User: The target is a bacterial LPS-assembly lipoprotein: MWCSDGAARRRLGGLLLLGLPLLLAACNLRPLYSGAAGARLDTELAAIAIETPKTRTGWLLREQLERDLRASGRREEPRYLLRVRLERRQRPLAIQLDDSTTRFDLTLAAFFTLLDRADGKPIYRSSVRRIASYNVVDAPFATLIAEQDAERRAAVEISRAIRTRLALFFADREP

The starting minibinder is: SEEERERLERRLRRLQIILPLLQKVERVPGDWDDTEEEDAAIAEERARADAEQERDIADTERQIAAVEARLA

The predicted pose of the binder on its target:
């Protein structure tokens, strides 16, 4: 078999060979939720009743989970119960040498259990953690607003992370 | 000096805002049974976080005391 590769052809052939795998990888990165699999996932997520702690952070997370799990607009009778425990901590990242501001990290950790409502048994348990930063300033009201905003931002990210974990769990259960 | 005293007073006010934020830990159990056994990995992570928090609080309290001593 004749190899017709010259130096220019080898360079051009090498470039095409490198480009082709990239294109195939991009196609393979399509969402898992397309078609019938996506419709089944939307149905499962919509069937999750949500319980979070009765605190400000718990109410923020519950609101966000309702949005994220019901994003398809689908309404289902609850078949599952998601129970969430929360832990919230704050640490200074660094104290500024000029004493003008101090940056804080707010860490929100969620430990959650998915239960089958038919028998009350846990079927999935996991945890997620997210960090949101804010600045502490000499104005207490401004600091309160910044803290509350960081708490909200962390709750939004936690909700998205929980949805992703639940989506992967249901995808792995599919026969 | 007056300038140094003003700087120390600003630092004290900052530290007094910071300390309650460090002490503000919310660990809320879920609405399920207390008897559920905690995962050992989670317990270890919590112990590390508790130790870090305790050190941060103690460091901040030491800084407050040092500034107060210099203002006395």
């Amino acid at each position: 078999m004749w190899c017709s590769d010259g130096a220019a052809r080898r360079r051009l052939g090498g470039l095409l060979l490198l480009g082709l795998p990239l294109l195939l990888a991009a196609c393979n990165l399509r969402p898992l939720y397309s078609g019938a699999a996506g419709a089944r996932l939307d149905t499962e997520l919509a069937a999750i009743a949500i319980e979070t702690p009765k605190t400000r952070t718990g109410w923020l997370l519950r609101e966000q989970l309702e949005r994220d799990l019901r994003a398809s607009g689908r309404r289902e009778e609850p078949r599952y119960l998601l129970r969430v425990r929360l832990e919230r901590r704050q640490r200074p990242l660094a104290i500024q040498l000029d004493d003008s501001t101090t940056r804080f990290d707010l860490t929100l950790a969620a430990f959650f259990t998915l239960l089958d409502r038919a028998d009350g048994k846990p079927i999935y348990r996991s945890s997620v953690r997210r960090i949101a930063s804010y600045n502490v300033v000499d104005a207490p009201f401004a600091t309160l607003i910044a803290e509350q905003d960081a708490e909200r931002r962390a709750a939004v990210e936690i909700s998205r992370a929980i949805r992703t974990r639940l989506a992967l769990f249901f995808a792995d259960r599919e026969p | 000096s007056e300038e140094e005293r003003e700087r120390l007073e600003r630092r004290l006010r900052r530290l007094q805002i910071i300390l309650p934020l460090l002490q503000k830990v919310e660990r809320v159990p879920g609405d399920w049974d207390d008897t559920e056994e905690e995962d050992a990995a989670i317990a270890e992570e919590r112990a590390r976080a508790d130790a870090e928090q305790e050190r941060d609080i103690a460091d901040t309290e030491r800084q407050i005391a040092a500034v107060e001593a210099r203002l006395a």

Where does it sit?

Expert: The structures are computer models, and every binding effect is predicted from them rather than measured. The binder's first helix lies against target T102, F104 and V136. Its loop pairs backbone to backbone with target L86 and R88, and its second helix faces charged strands bearing target R85, E87, R89, R91 and R129.

User: Binder R46 forms a salt bridge with target E87 but sits near positively charged R85. Does R46L damage binding?

Expert: It doesn't; predicted binding is stable. Leucine rests against target E87, and losing both an attraction and a repulsion may even out. The parent sequence, meaning the best so far, stays unchanged.

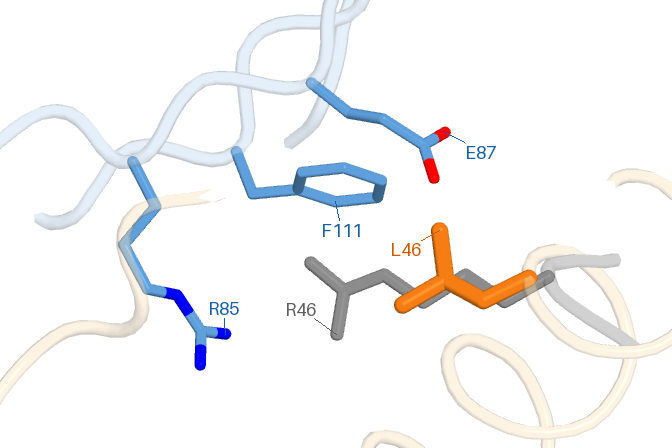
R46L beside target R85, E87 and F111, with the old side chain gray, the new one orange and target residues blue. Dashes in these pictures mark polar contacts in a single prediction; the description keeps to bonds found in a majority of the models.

User: In the first helix, L22 touches target P92 and F104. Would L22Y count as affinity maturation?

Expert: No, it erodes predicted affinity and is dropped. This mutant has no reliable modelled placement, so it is only a guess that tyrosine is too bulky here.

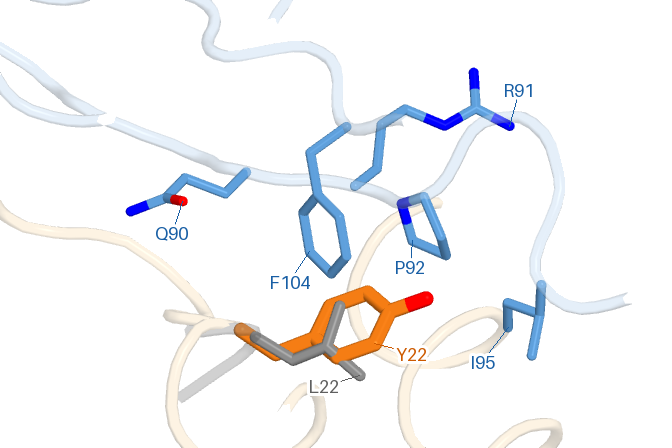
L22Y near target P92 and F104.

User: In the loop, V28 touches target P53 and T55 and pairs with L86, while binder P29 grazes target R85. Verdict on V28L+P29L?

Expert: Neutral, as modelled, so neither is kept. L28 retains the backbone bond and contacts target P53, T57 and L86, while L29 leans on target R85. The added bulk apparently buys little.

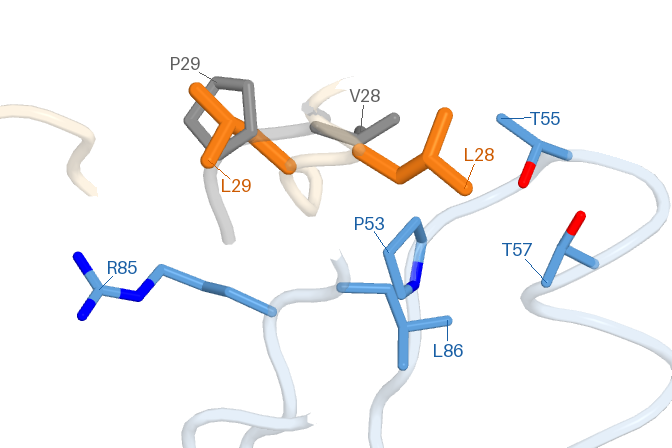
V28L+P29L with target P53, T57, R85 and L86.

User: R11 has no steady partner, R14 contacts target S100 and D99's backbone, and I42 touches target F111. Does R11H+R14Q+I42V attach better?

Expert: No, it is predicted to attach about as before, and the parent sequence stands. H11 reaches target L97, Q14 hydrogen-bonds to target T102, and V42 still meets F111. The new contacts may simply replace the old.

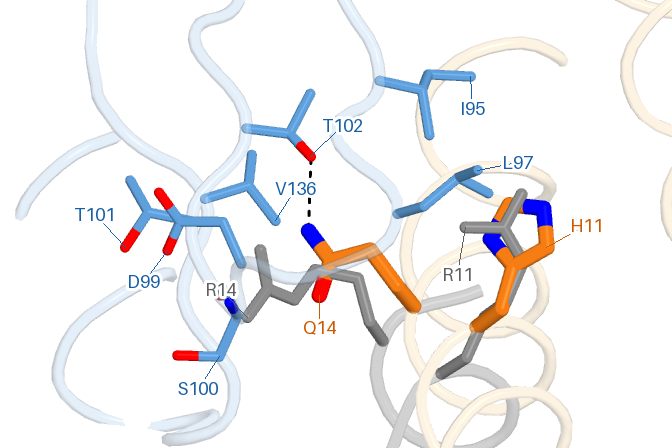
R11H+R14Q with target L97, D99, S100 and T102.

User: L21 lies against target F104 and V136, E52 skims target R91, and Q53 hydrogen-bonds to target R89. How does L21V+E52R+Q53R change affinity?

Expert: It probably lowers it, by the prediction, and is discarded. No trustworthy structure emerges. Valine may underfill the hydrophobic patch, or the new arginines may repel the target's, but these effects cannot be separated.

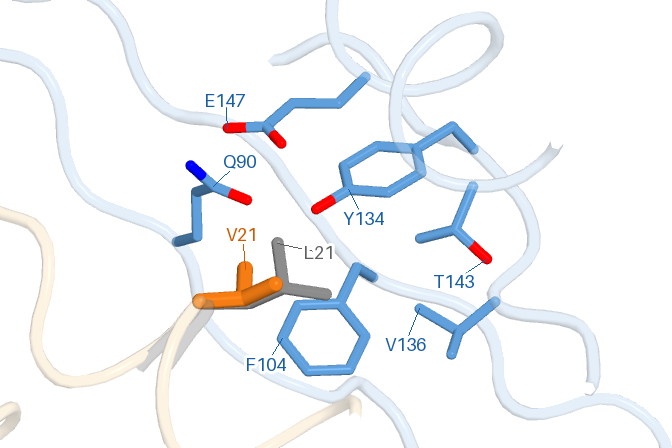
L21V among target F104, Y134 and V136.

User: V25 touches target R89, and E26 hydrogen-bonds to target T55 and R88's backbone. Assess whether V25W+E26D damages binding.

Expert: It doesn't; computed binding holds steady, and the parent sequence remains. Tryptophan takes over the contact with target R89. Aspartate keeps the backbone bond and trades T55 for a salt bridge with R88, plausibly an even exchange.

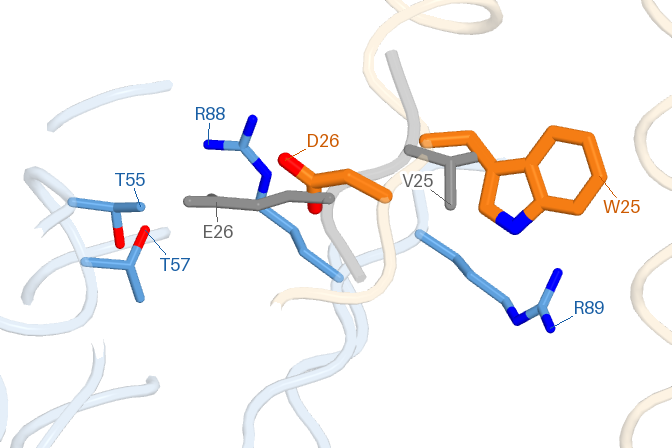
V25W+E26D beside target T55, R88 and R89.

User: L21 covers target F104 and V136, E26 bonds to target T55 and R88, and D31 pairs with target R83. Would L21I+E26D+D31N mature affinity?

Expert: No, predicted affinity stays flat, so nothing carries forward. I21 keeps both partners and adds target Q90, D26 again bridges to target R88, and N31 exchanges its salt bridge for contact with target K54. Isoleucine seems to preserve leucine's hydrophobic role.

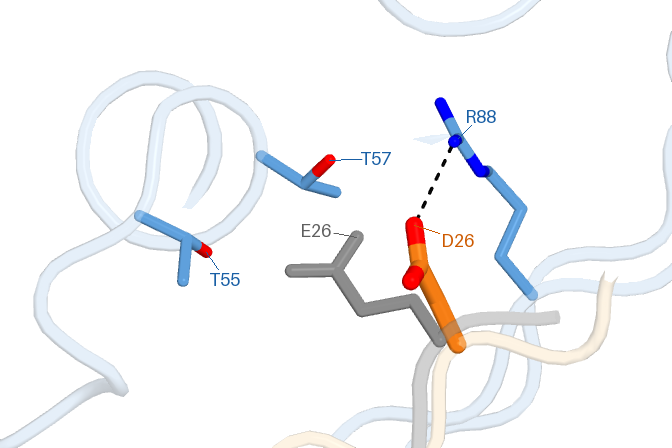
E26D with target T55, T57 and R88.

User: Verdict on E26H alone, replacing the glutamate that bonds to target T55 and R88?

Expert: Neutral in the model, and not adopted. Histidine loses target T55 and touches R89. The bond to R88 survives, probably because backbone pairing depends little on the side chain.

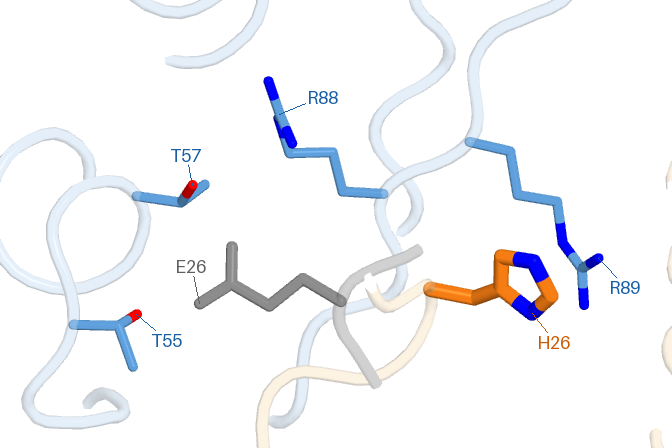
E26H near target T55, R88 and R89.

User: R27, E45 and D50 form salt bridges with target E87, R129 and R89, respectively. Does R27K+E45Y+D50Q attach better?

Expert: No, expected attachment is much the same, leaving the parent sequence in place. All three bridges go, but Y45 spreads over target E87, A109, F111 and R129, which may compensate.

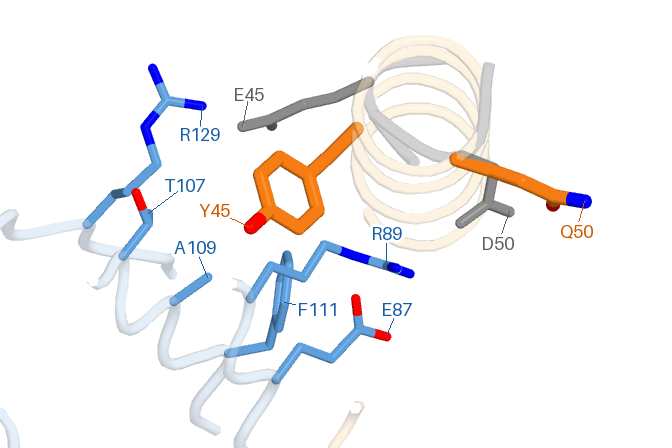
E45Y+D50Q with target E87, R89, F111 and R129.

User: Back to R46, between target E87 and R85. How does R46Q change affinity?

Expert: It raises predicted affinity by a large margin, and this mutant becomes the parent sequence. Glutamine lies against target E87 without repelling R85, while the binder's first helix gains contacts with target V136, A139 and E147. Charge removal alone cannot explain it, since leucine brings no gain. A neutral but polar side chain may suit these charged surroundings better.

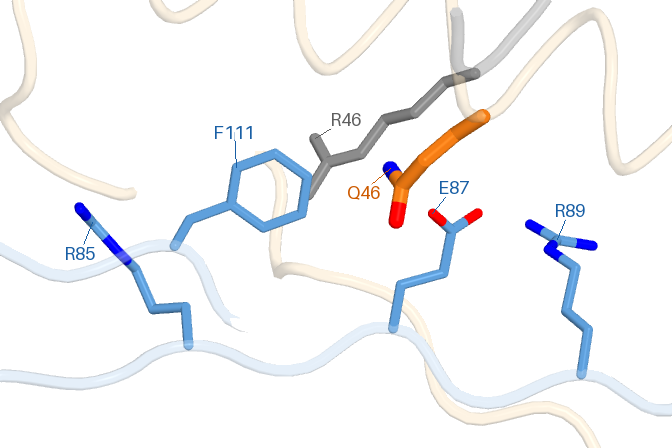
R46Q among target R85, E87, R89 and F111.

User: R14 now hydrogen-bonds to target D98, D99 and T102, and I18 touches target T102, F104 and V136. Does R14L+I18M damage binding?

Expert: It doesn't; predicted binding improves, and both mutations join the parent sequence. L14 gives up the hydrogen bonds and nestles against target S100, T101, T102, V136 and V137, while M18 keeps target T102 and F104. Nonpolar packing may outweigh bonds for which water competes, though neither mutation can be credited alone.

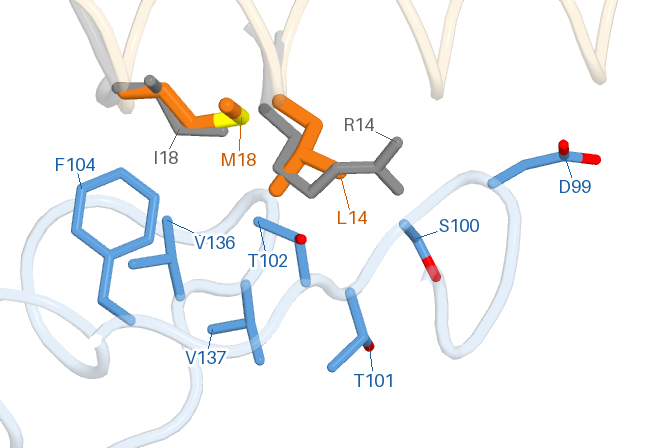
R14L+I18M against target S100, T102, F104, V136 and V137.

User: E26 contacts target T55 and R88, A49 touches target R89, and D56 forms a salt bridge with target R91. Is E26F+A49R+D56Y affinity-maturing?

Expert: No, it erodes computed affinity and is set aside. F26 loses the hydrogen bond to target T55, Y56 loses the salt bridge, and R49 brings positive charge near target R129. Together they probably match this arginine-rich face less well.

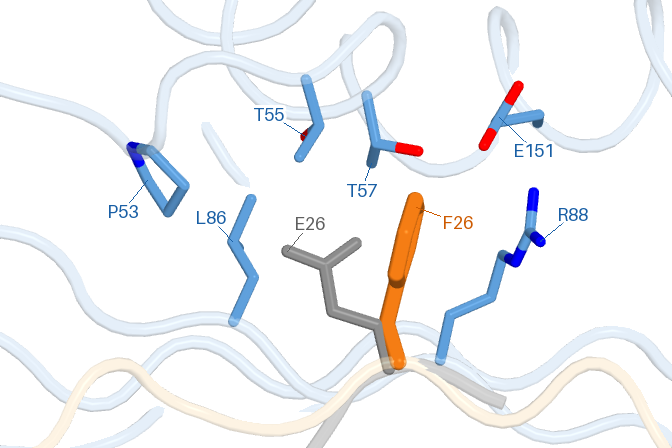
E26F beside target T55, R88 and E151.

User: Verdict on L22I, where leucine meets target P92 and F104?

Expert: Neutral, by prediction, so the parent sequence keeps leucine. Isoleucine touches the same pair, suggesting that a similarly sized aliphatic residue fits where tyrosine may not.

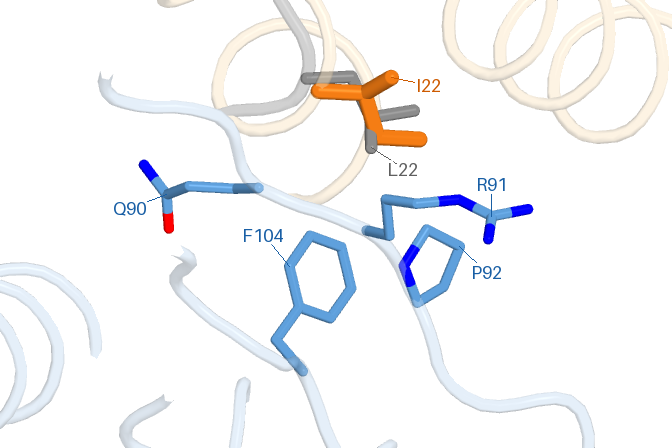
L22I next to target P92 and F104.

User: R7 forms a salt bridge with target D99, K24 forms one with target E147, and L21 touches target F104, V136 and E147. Does R7L+L21K+K24G attach better?

Expert: No, it is predicted to attach less well and is not retained. Both original bridges vanish. K21 forms its own with target E147 but leaves V136. The lost bridges, a charge beside target F104 or a floppier loop could each contribute.

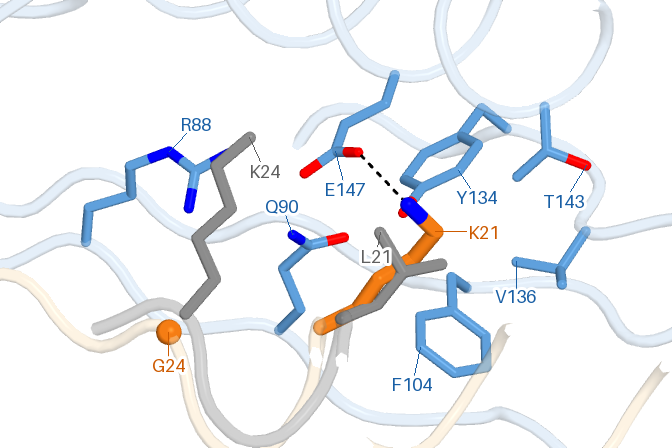
L21K+K24G with target R88, F104, V136 and E147.

User: L22 touches target P92 and F104, D34 bridges to target R85 and R125, and binder D39 has no stable contact. How does L22I+D34G+D39R change affinity?

Expert: It probably raises it, according to the model, and all three are kept. I22 holds the same partners, G34 loses its bridges, and R39 still has no steady partner. Since L22I alone is neutral, the gain presumably involves the other mutations, but the contacts don't explain it.

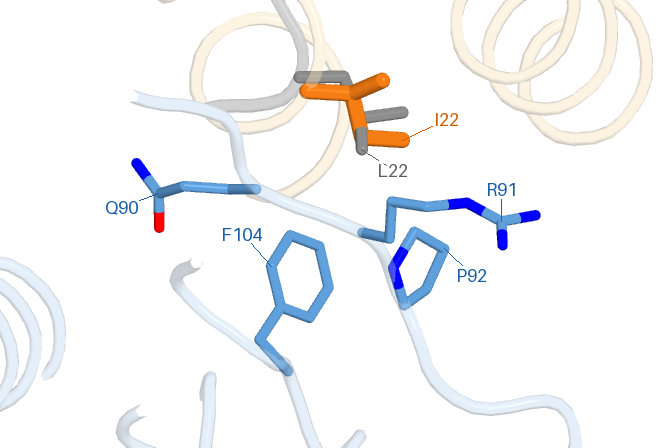
L22I with target Q90, R91, P92 and F104.

User: Which design ranks highest overall?

Expert: The one carrying R14L+I18M+L22I+D34G+D39R+Q46 in place of R46, predicted to bind far better than the start: SEEERERLERRLRLLQIMLPLIQKVERVPGDWDGTEEERAAIAEEQARADAEQERDIADTERQIAAVEARLA

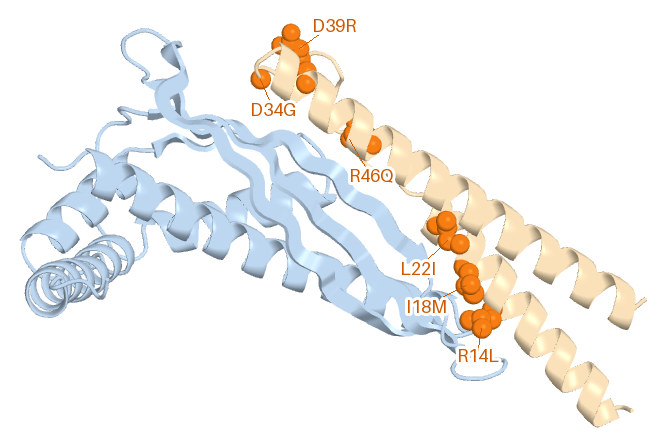
The whole complex, with the target pale blue, the binder pale orange and side chains that differ from the start as orange spheres.

User: What does this target want from a binder?

Expert: The predictions favor medium-sized hydrophobic side chains at binder positions 14, 17, 18, 21 and 22, covering the surface around target P92, F104 and V136. In the loop, binder 26 and 28 pair with the backbone of target R88 and L86 and tolerate some side-chain variation.

At binder 46, glutamine is favored over arginine or leucine, the clearest effect of a single mutation. The best design also keeps acidic E45, D50 and D56 opposite target R129, R89 and R91, although the first two appear replaceable in combination. Its basic R7 and K24 face target D99 and E147.

The predictions disfavor tyrosine at binder 22. Less certainly, because those mutations come in groups, they argue against valine or lysine at 21, removing the salt bridges at 7 and 24, and placing arginine at 49, 52 or 53, across from the target's own arginines.